# Editing a minibinder against Immunity protein 50

The target is Immunity protein 50 of a polymorphic toxin system from Gammaproteobacteria.

Target sequence: MWFECALHKEKITHMFGDVFELKDAQLNEFYFHETSSIRFLFSIKGIPQKHPKKWDDNGYNAMNIVLGFDGVKNFNANCCKVNFICNPDIHSSQGKSTISVKSEMGSIFCESEFLTIENISPYTDIRWD

Starting binder: MELTAEEVQQVFDSLLAEYRALPDGKKELRARKVPGSDSDAIEITLIKDGKPIISLVFFIVKN

The two are predicted to dock like this:
Amino acid sequence: MWFECALHKEKITHMFGDVFELKDAQLNEFYFHETSSIRFLFSIKGIPQKHPKKWDDNGYNAMNIVLGFDGVKNFNANCCKVNFICNPDIHSSQGKSTISVKSEMGSIFCESEFLTIENISPYTDIRWD
Amino acid sequence: MELTAEEVQQVFDSLLAEYRALPDGKKELRARKVPGSDSDAIEITLIKDGKPIISLVFFIVKN
Repeated sequence: MWFECALHKEKITHMFGDVFELKDAQLNEFYFHETSSIRFLFSIKGIPQKHPKKWDDNGYNAMNIVLGFDGVKNFNANCCKVNFICNPDIHSSQGKSTISVKSEMGSIFCESEFLTIENISPYTDIRWD
Repeated sequence: MELTAEEVQQVFDSLLAEYRALPDGKKELRARKVPGSDSDAIEITLIKDGKPIISLVFFIVKN
């Protein structure tokens, strides 16, 4: 799995188990942070089949996912577009993690020392109801 | 404001260069979807010490 060597990967495994694919995700934001960190904010449709009961009470139908790349070695972007659906190509290994995101108009690539699962949270997206 | 993909690249490259030239510390360069609207608007913001110092909102023109 792409998160095999990610820091805080238990945020994924506690919620989705051992298999989770980041597919048909909307890239909502990316940003450079501090000296050598970049974060990507994605949204996906749906919530895990196993979830806290209070999620049903709140009507959540989507997930926000924040990925952090720390110790960035390389960053390349051709047309820095956000707000599109994509299938991010992510790989994590000891000391090297990468993400590649492609759109109709360009691409974003990042290589770093670490990948962190910064946050996963449910929300209600009115577009999908 | 409407920008072509090439113009977006030029703006981003310029802001990234300014970001990298800032002293280490509390700084960010953000590209985000403008929230809560049907608009396809995108915002690029350079932030220093928690304060936006340059902000641009635009639409990308489709060919």

All structures and binding effects described here are computed, not measured.

## Step 1: V61W

The binder's loop residue Val61 only grazes target Met105. With V61W in place, predicted binding is far worse, and the starting design remains the parent. Tryptophan makes the same marginal contact despite its bulk, so the contacts do not explain the loss.

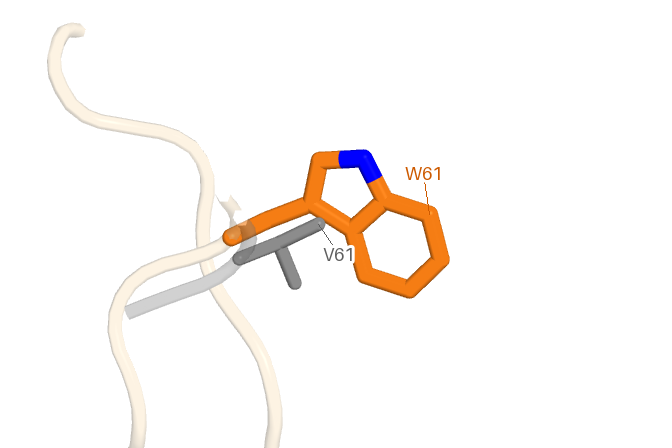
V61W, with the old side chain gray and the new one orange; target residues, blue in these close-ups, are too distant to appear. Each close-up shows one of several predicted models, with close polar atoms joined by dashes; the description keeps to bonds found in a majority of the models.

## Step 2: L16V, E28D, R30K

Leu16, in the binder's helix, rests on target Phe32. In its first strand, Glu28 hydrogen-bonds to target His33, Arg30 forms a salt bridge with target Glu29, and both touch target Tyr31. The variant is predicted to engage the target less tightly than the parent and is dropped. Most of these contacts survive, but Asp28 leaves target Tyr31 and binder Phe12 loses target Phe75. The shorter side chains may fit less snugly.

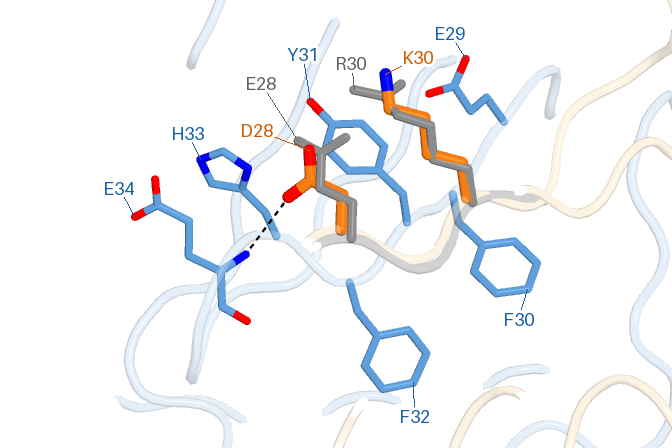
E28D and R30K beside target Glu29 through Glu34.

## Step 3: Q10A, A31Q, V61P

On the binder, helical Gln10 has no lasting contact, strand residue Ala31 pairs with and touches target Phe30, and Val61 brushes target Met105. The variant is modelled as a far worse binder and is discarded. Gln31 reaches target Val82, while binder Ile60 loses target Met105. Burying a polar amide could be costly, as could stiffening the loop with proline.

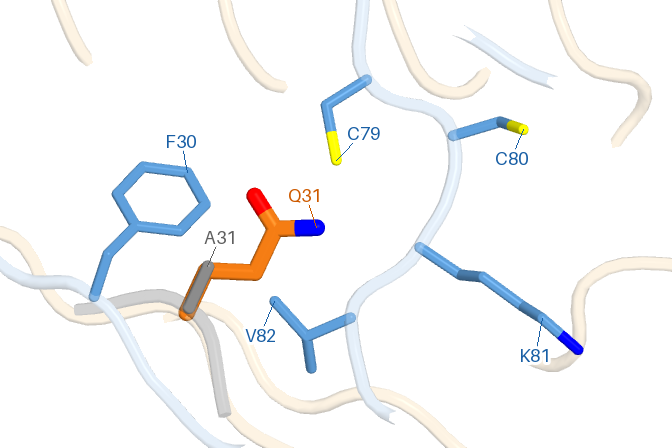
A31Q with target Phe30 and Cys79 through Val82.

## Step 4: A31V

The binder's Ala31 offers only a methyl group to target Phe30. After A31V, predicted affinity is higher, and this design becomes the parent. Valine keeps the backbone pairing and touches both Phe30 and Val82 of the target. It probably fills a small hydrophobic gap, and its branched shape suits a strand.

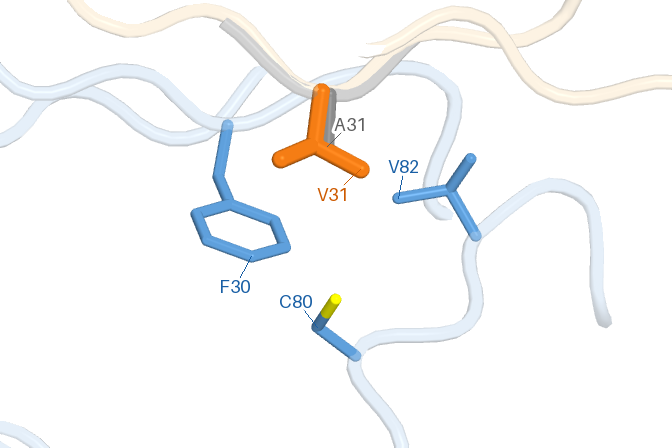
A31V among target Phe30, Cys80 and Val82.

## Step 5: F12L, L29R, K33R

Binder Phe12 nestles among target Phe30, Phe32, Phe75 and Cys80. Along the binder's strand, Leu29 pairs with and lies against target Phe32, while Lys33 pairs with target Asn28 and touches Asn83. With these edits, computed binding is far worse, so the parent stays. No reliable bound arrangement emerges. Losing the aromatic ring and putting a charge beside target Phe32 are both plausible causes.

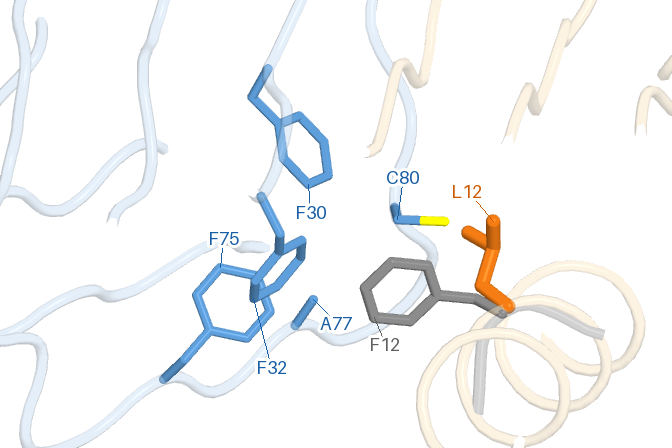
F12L, overlaid on the parent's pose, with target Phe30, Phe32, Phe75 and Cys80.

## Step 6: Y19A, R30H, R32N

The binder's helical Tyr19 touches target Phe32 and hydrogen-bonds to the target backbone at His33 and Glu34. Binder Arg30 and Arg32 both meet target Glu29. The variant is expected to hold the target far less tightly and is dropped. Ala19 makes no lasting contact, His30 trades the salt bridge for a hydrogen bond, and Asn32 retains its contact. Either of the first two changes could be responsible.

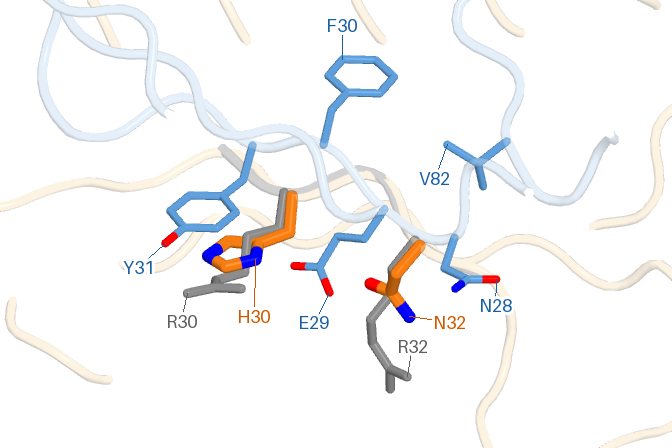
R30H and R32N near target Asn28, Glu29 and Tyr31.

## Step 7: L29I, R32N, K33M

The binder's strand residues Leu29, Arg32 and Lys33 lie against target Phe32, Glu29 and Asn83, respectively. The variant is predicted to be a far worse binder, and the parent stands. It cannot be placed on the target with confidence, so there are no contacts to explain the result.

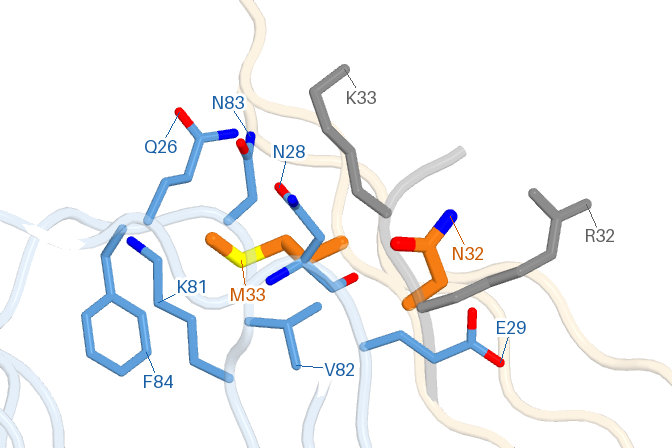
K33M and R32N, overlaid on the parent's pose, near target Asn28, Glu29 and Asn83.

## Step 8: A5P, Q9N, D24Q

Early in the binder's helix, Ala5 touches target Cys79, and Gln9 hydrogen-bonds to the target backbone at Ala77 and Cys79. Asp24, in a binder loop, skims target Thr35. After these edits, modelled affinity is higher, and all three carry forward. Asn9 bonds to target Asn78 and the Cys79 backbone, while Pro5 and Gln24 keep their predecessors' contacts. The shorter amide may fit better, and proline may steady the helix start, but neither effect is isolated.

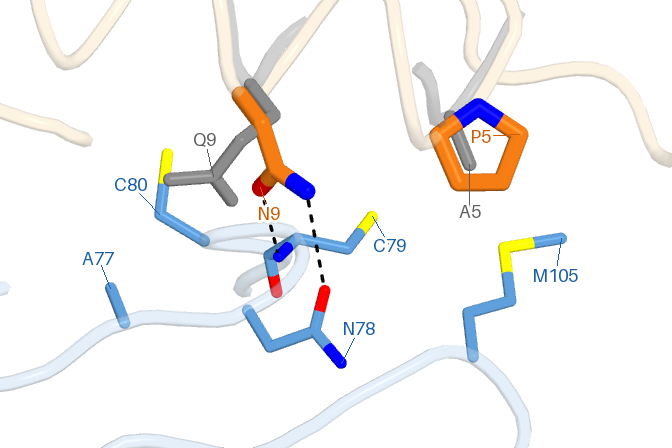
Q9N and A5P with target Ala77 through Cys80 and Met105.

## Step 9: F12D, R30S, I44V

Binder Phe12 occupies the target's phenylalanine cluster, Arg30 bridges to target Glu29, and Ile44, in the binder's second strand, grazes target Cys80. With these edits in place, predicted binding is far worse, and the parent is kept. No trustworthy complex results. A carboxylate among aromatic rings is a likely cause, perhaps compounded by removing the salt bridge.

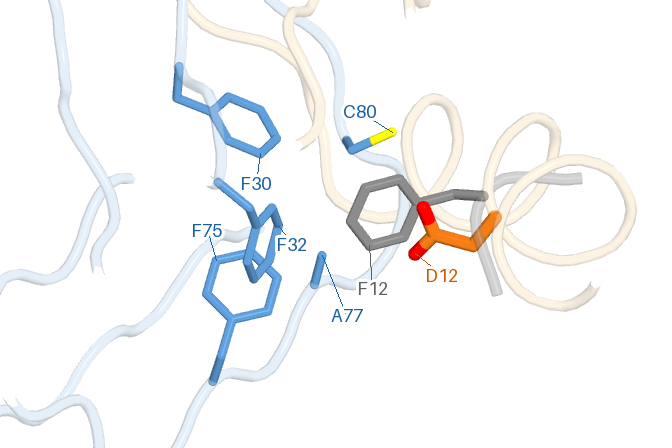
F12D, overlaid on the parent's pose, facing target Phe30, Phe32 and Phe75.

## Step 10: R32K, K33G, I44V

Binder Arg32 leans on target Glu29, Lys33 on target Asn83, and Ile44 just reaches target Cys80. The variant is computed to engage the target about as tightly as the parent, which stays. Lys32 keeps its contact, and Gly33 still pairs with the backbone of target Asn28. The Lys33 side chain therefore seems dispensable, although a new salt bridge from binder Asp40 to target Lys81 may compensate.

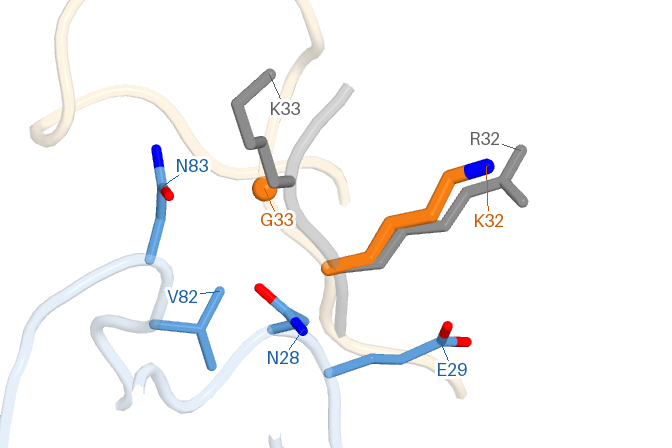
K33G and R32K with target Asn28, Glu29, Val82 and Asn83.

## Step 11: G25K, R32Y, K33N

The binder's loop residue Gly25 brushes target Glu34, while its Arg32 and Lys33 meet target Glu29 and Asn83. The variant is predicted to be about as good a binder as the parent and is not adopted. Lys25 stays peripheral, and Tyr32 and Asn33 keep the packing, though the backbone bond to target Asn28 disappears. This end of the strand appears tolerant.

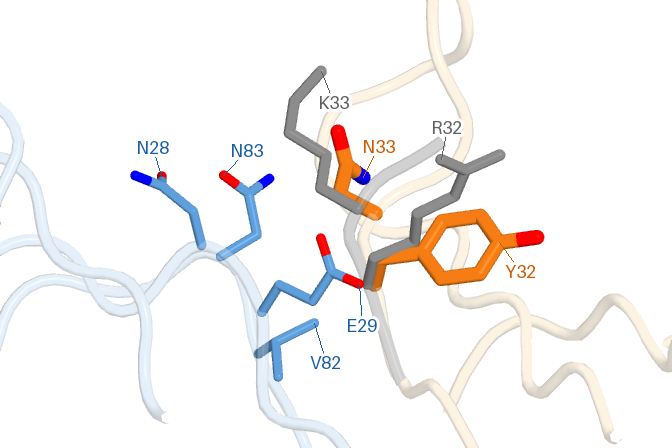
K33N and R32Y beside target Asn28, Glu29, Val82 and Asn83.

## Step 12: R30P, I42Q, K62Y

Binder Arg30 contacts target Glu29 and Tyr31, second-strand Ile42 covers target Lys81 and Val82, and loop residue Lys62 touches target Met105. After these edits, computed affinity is far lower, and the parent remains. The binder's placement is uncertain. Proline probably distorts the pairing strand, and glutamine may suit the hydrophobic contact poorly.

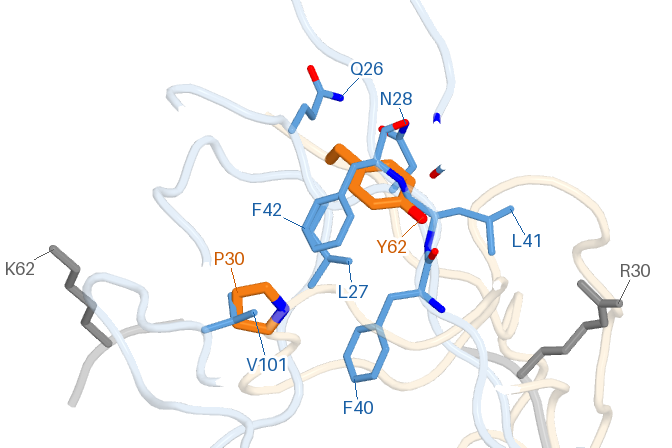
R30P and K62Y, overlaid on the parent's pose, with target residues including Gln26, Asn28, Phe40 and Phe42.

## Step 13: V8Y, F12W, K33L

In the binder's helix, Val8 touches target Cys79 and Phe12 fills the aromatic cluster; binder Lys33 meets target Asn28 and Asn83. With these edits, modelled binding is far worse, so none is kept. Tyr8 adds target Cys80 and Lys81, Trp12 stays in the cluster, and Leu33 keeps both partners. However, binder Pro5, Asn9 and Tyr19 lose interactions, suggesting that the larger rings displace the helix.

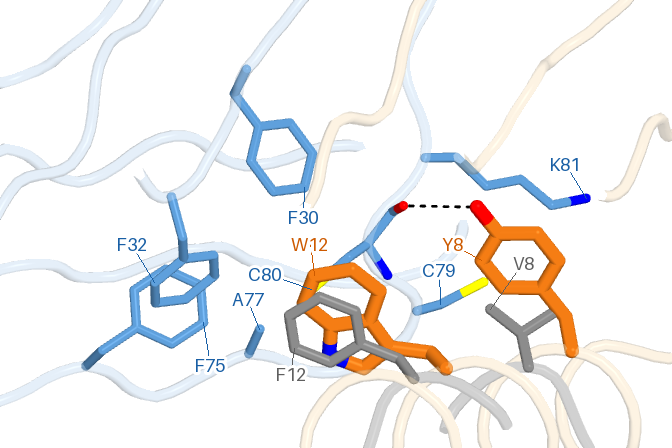
F12W and V8Y with target Phe30, Phe32, Phe75 and Cys79 through Lys81.

## Step 14: V31F, K33P, I60K

Binder Val31 touches target Phe30 and Val82, Lys33 pairs with target Asn28, and loop residue Ile60 sits against target Cys79, Lys81 and Met105. The variant is predicted to bind far less tightly and is discarded. Phe31 loses target Val82, Pro33 loses the backbone bond, and Lys60 lies near the like charge of target Lys81. Binder Phe12 also leaves target Phe30. Crowding, broken pairing and repulsion could all contribute.

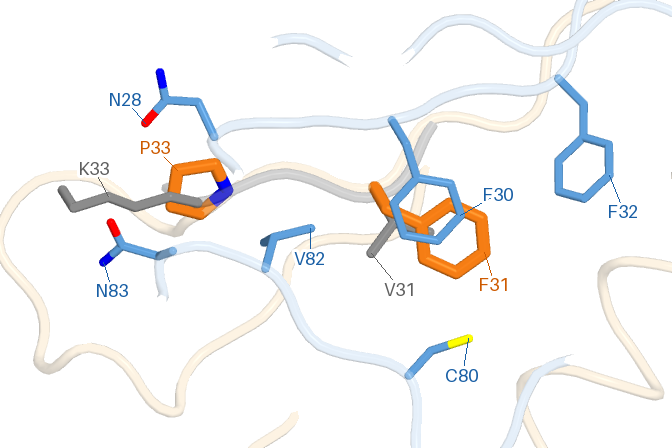
V31F and K33P near target Asn28, Phe30, Val82 and Asn83.

## Step 15: V31M

Binder Val31 lies against target Phe30 and Val82. The V31M variant is modelled as a worse binder, so valine stays. Methionine additionally reaches target Cys80 and Lys81, but binder Phe12 loses target Ala77, and Tyr19 its bond to the target's His33 backbone. The long, flexible side chain probably overfills the gap and nudges the helix.

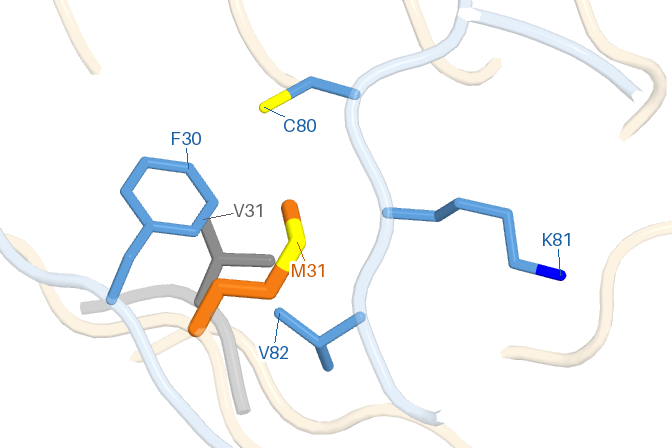
V31M among target Phe30, Cys80, Lys81 and Val82.

## Step 16: P5A, Q24D, I60K

Binder Pro5 touches target Cys79, Gln24 skims target Thr35, and Ile60 meets target Cys79, Lys81 and Met105. After these edits, expected affinity is lower, and the parent is retained. The restored Ala5 and Asp24 both contact the target, but Lys60 has no steady partner. Lost hydrophobic packing is a likely cause, though the reversions may contribute.

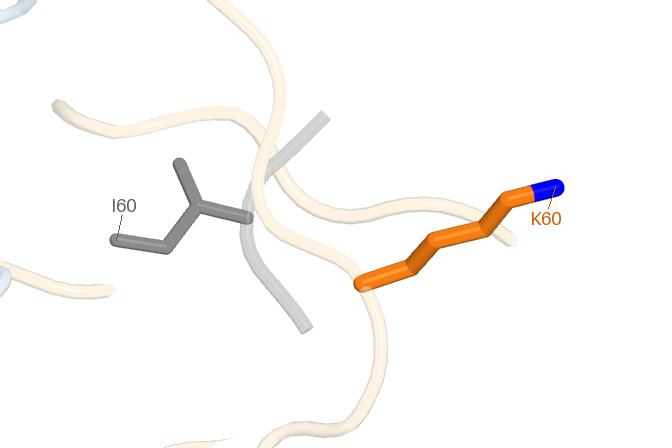
I60K, with the parent overlaid on the new pose and no target residue near enough to draw.

## Step 17: P5M, S39H, I60F

Binder Pro5 and Ile60 share target Cys79, and loop residue Ser39 lightly touches target Asn83. With these edits, predicted binding is worse, and the parent stays. Met5 spreads onto target Lys81 and Met105, His39 has no lasting contact, and Phe60 retains only target Lys81. The two larger hydrophobic side chains may compete for one patch.

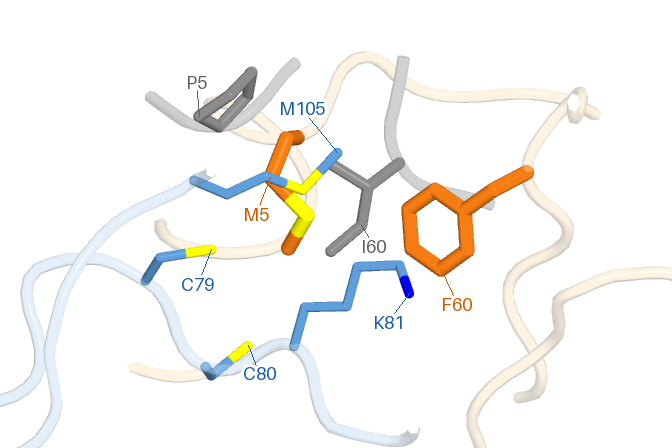
P5M and I60F with target Cys79, Cys80, Lys81 and Met105.

## Step 18: R32G, I44M, K62P

Binder Arg32 rests on target Glu29, Ile44 grazes target Cys80, and Lys62 touches target Met105. The variant is predicted to engage the target more tightly than the parent and replaces it. Gly32 and Met44 make only faint contacts, and Pro62 has no steady one. Elsewhere, binder Glu28, Arg30 and Lys33 gain packing against target Tyr31, Glu29 and Asn28, respectively. The strand may settle closer, but no single edit can be credited.

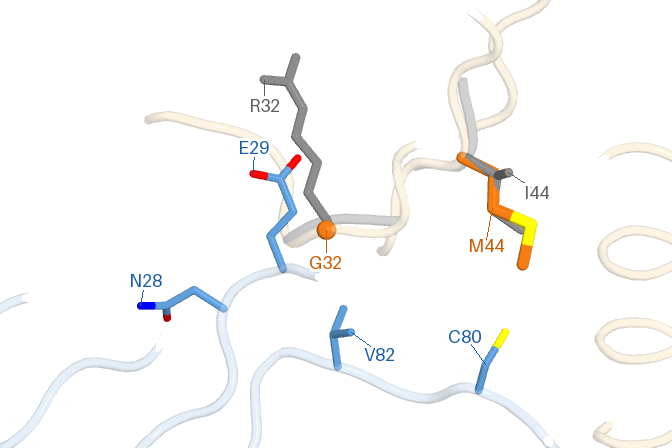
R32G and I44M near target Asn28, Glu29, Cys80 and Val82.

## Final design: A5P, Q9N, D24Q, A31V, R32G, I44M, K62P

The best design combines the edits of steps 4, 8 and 18 and is predicted to bind far better than the starting one.

Final binder: MELTPEEVNQVFDSLLAEYRALPQGKKELRVGKVPGSDSDAIEMTLIKDGKPIISLVFFIVPN

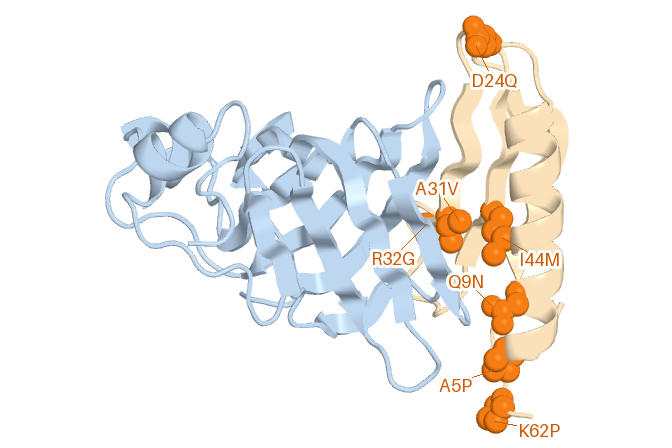
The final complex, with the target pale blue, the binder pale orange and side chains that differ from the start as orange spheres.

## What this target wants from a binder

The predictions favor a binder strand whose positions 27, 29, 31 and 33 pair with the target backbone at Glu34, Phe32, Phe30 and Asn28. The clearest preference is at binder position 31, where compact, hydrophobic valine beats both alanine and methionine. Arginine at 30 complements target Glu29 and Tyr31, while positions 32 and 33 each accept several side chains, even glycine.

The favored designs cover the target's aromatic cluster with binder Phe12, Leu16, Tyr19 and Leu29. Binder Pro5, Val8 and Asn9 supply compact packing and hydrogen bonds around target Asn78 and Cys79. Binder Ile42 and Ile60 present aliphatic surfaces to target Lys81, Val82 and Met105.

The predictions argue against tryptophan at binder position 61. They also disfavor replacing Phe12 or Tyr19, bulky or polar residues at 31, lysine or phenylalanine at 60, and proline within the pairing strand, though most of that evidence comes from combined edits. Larger side chains that add contacts of their own often cost their neighbors contacts, so a close fit appears to matter more than bulk.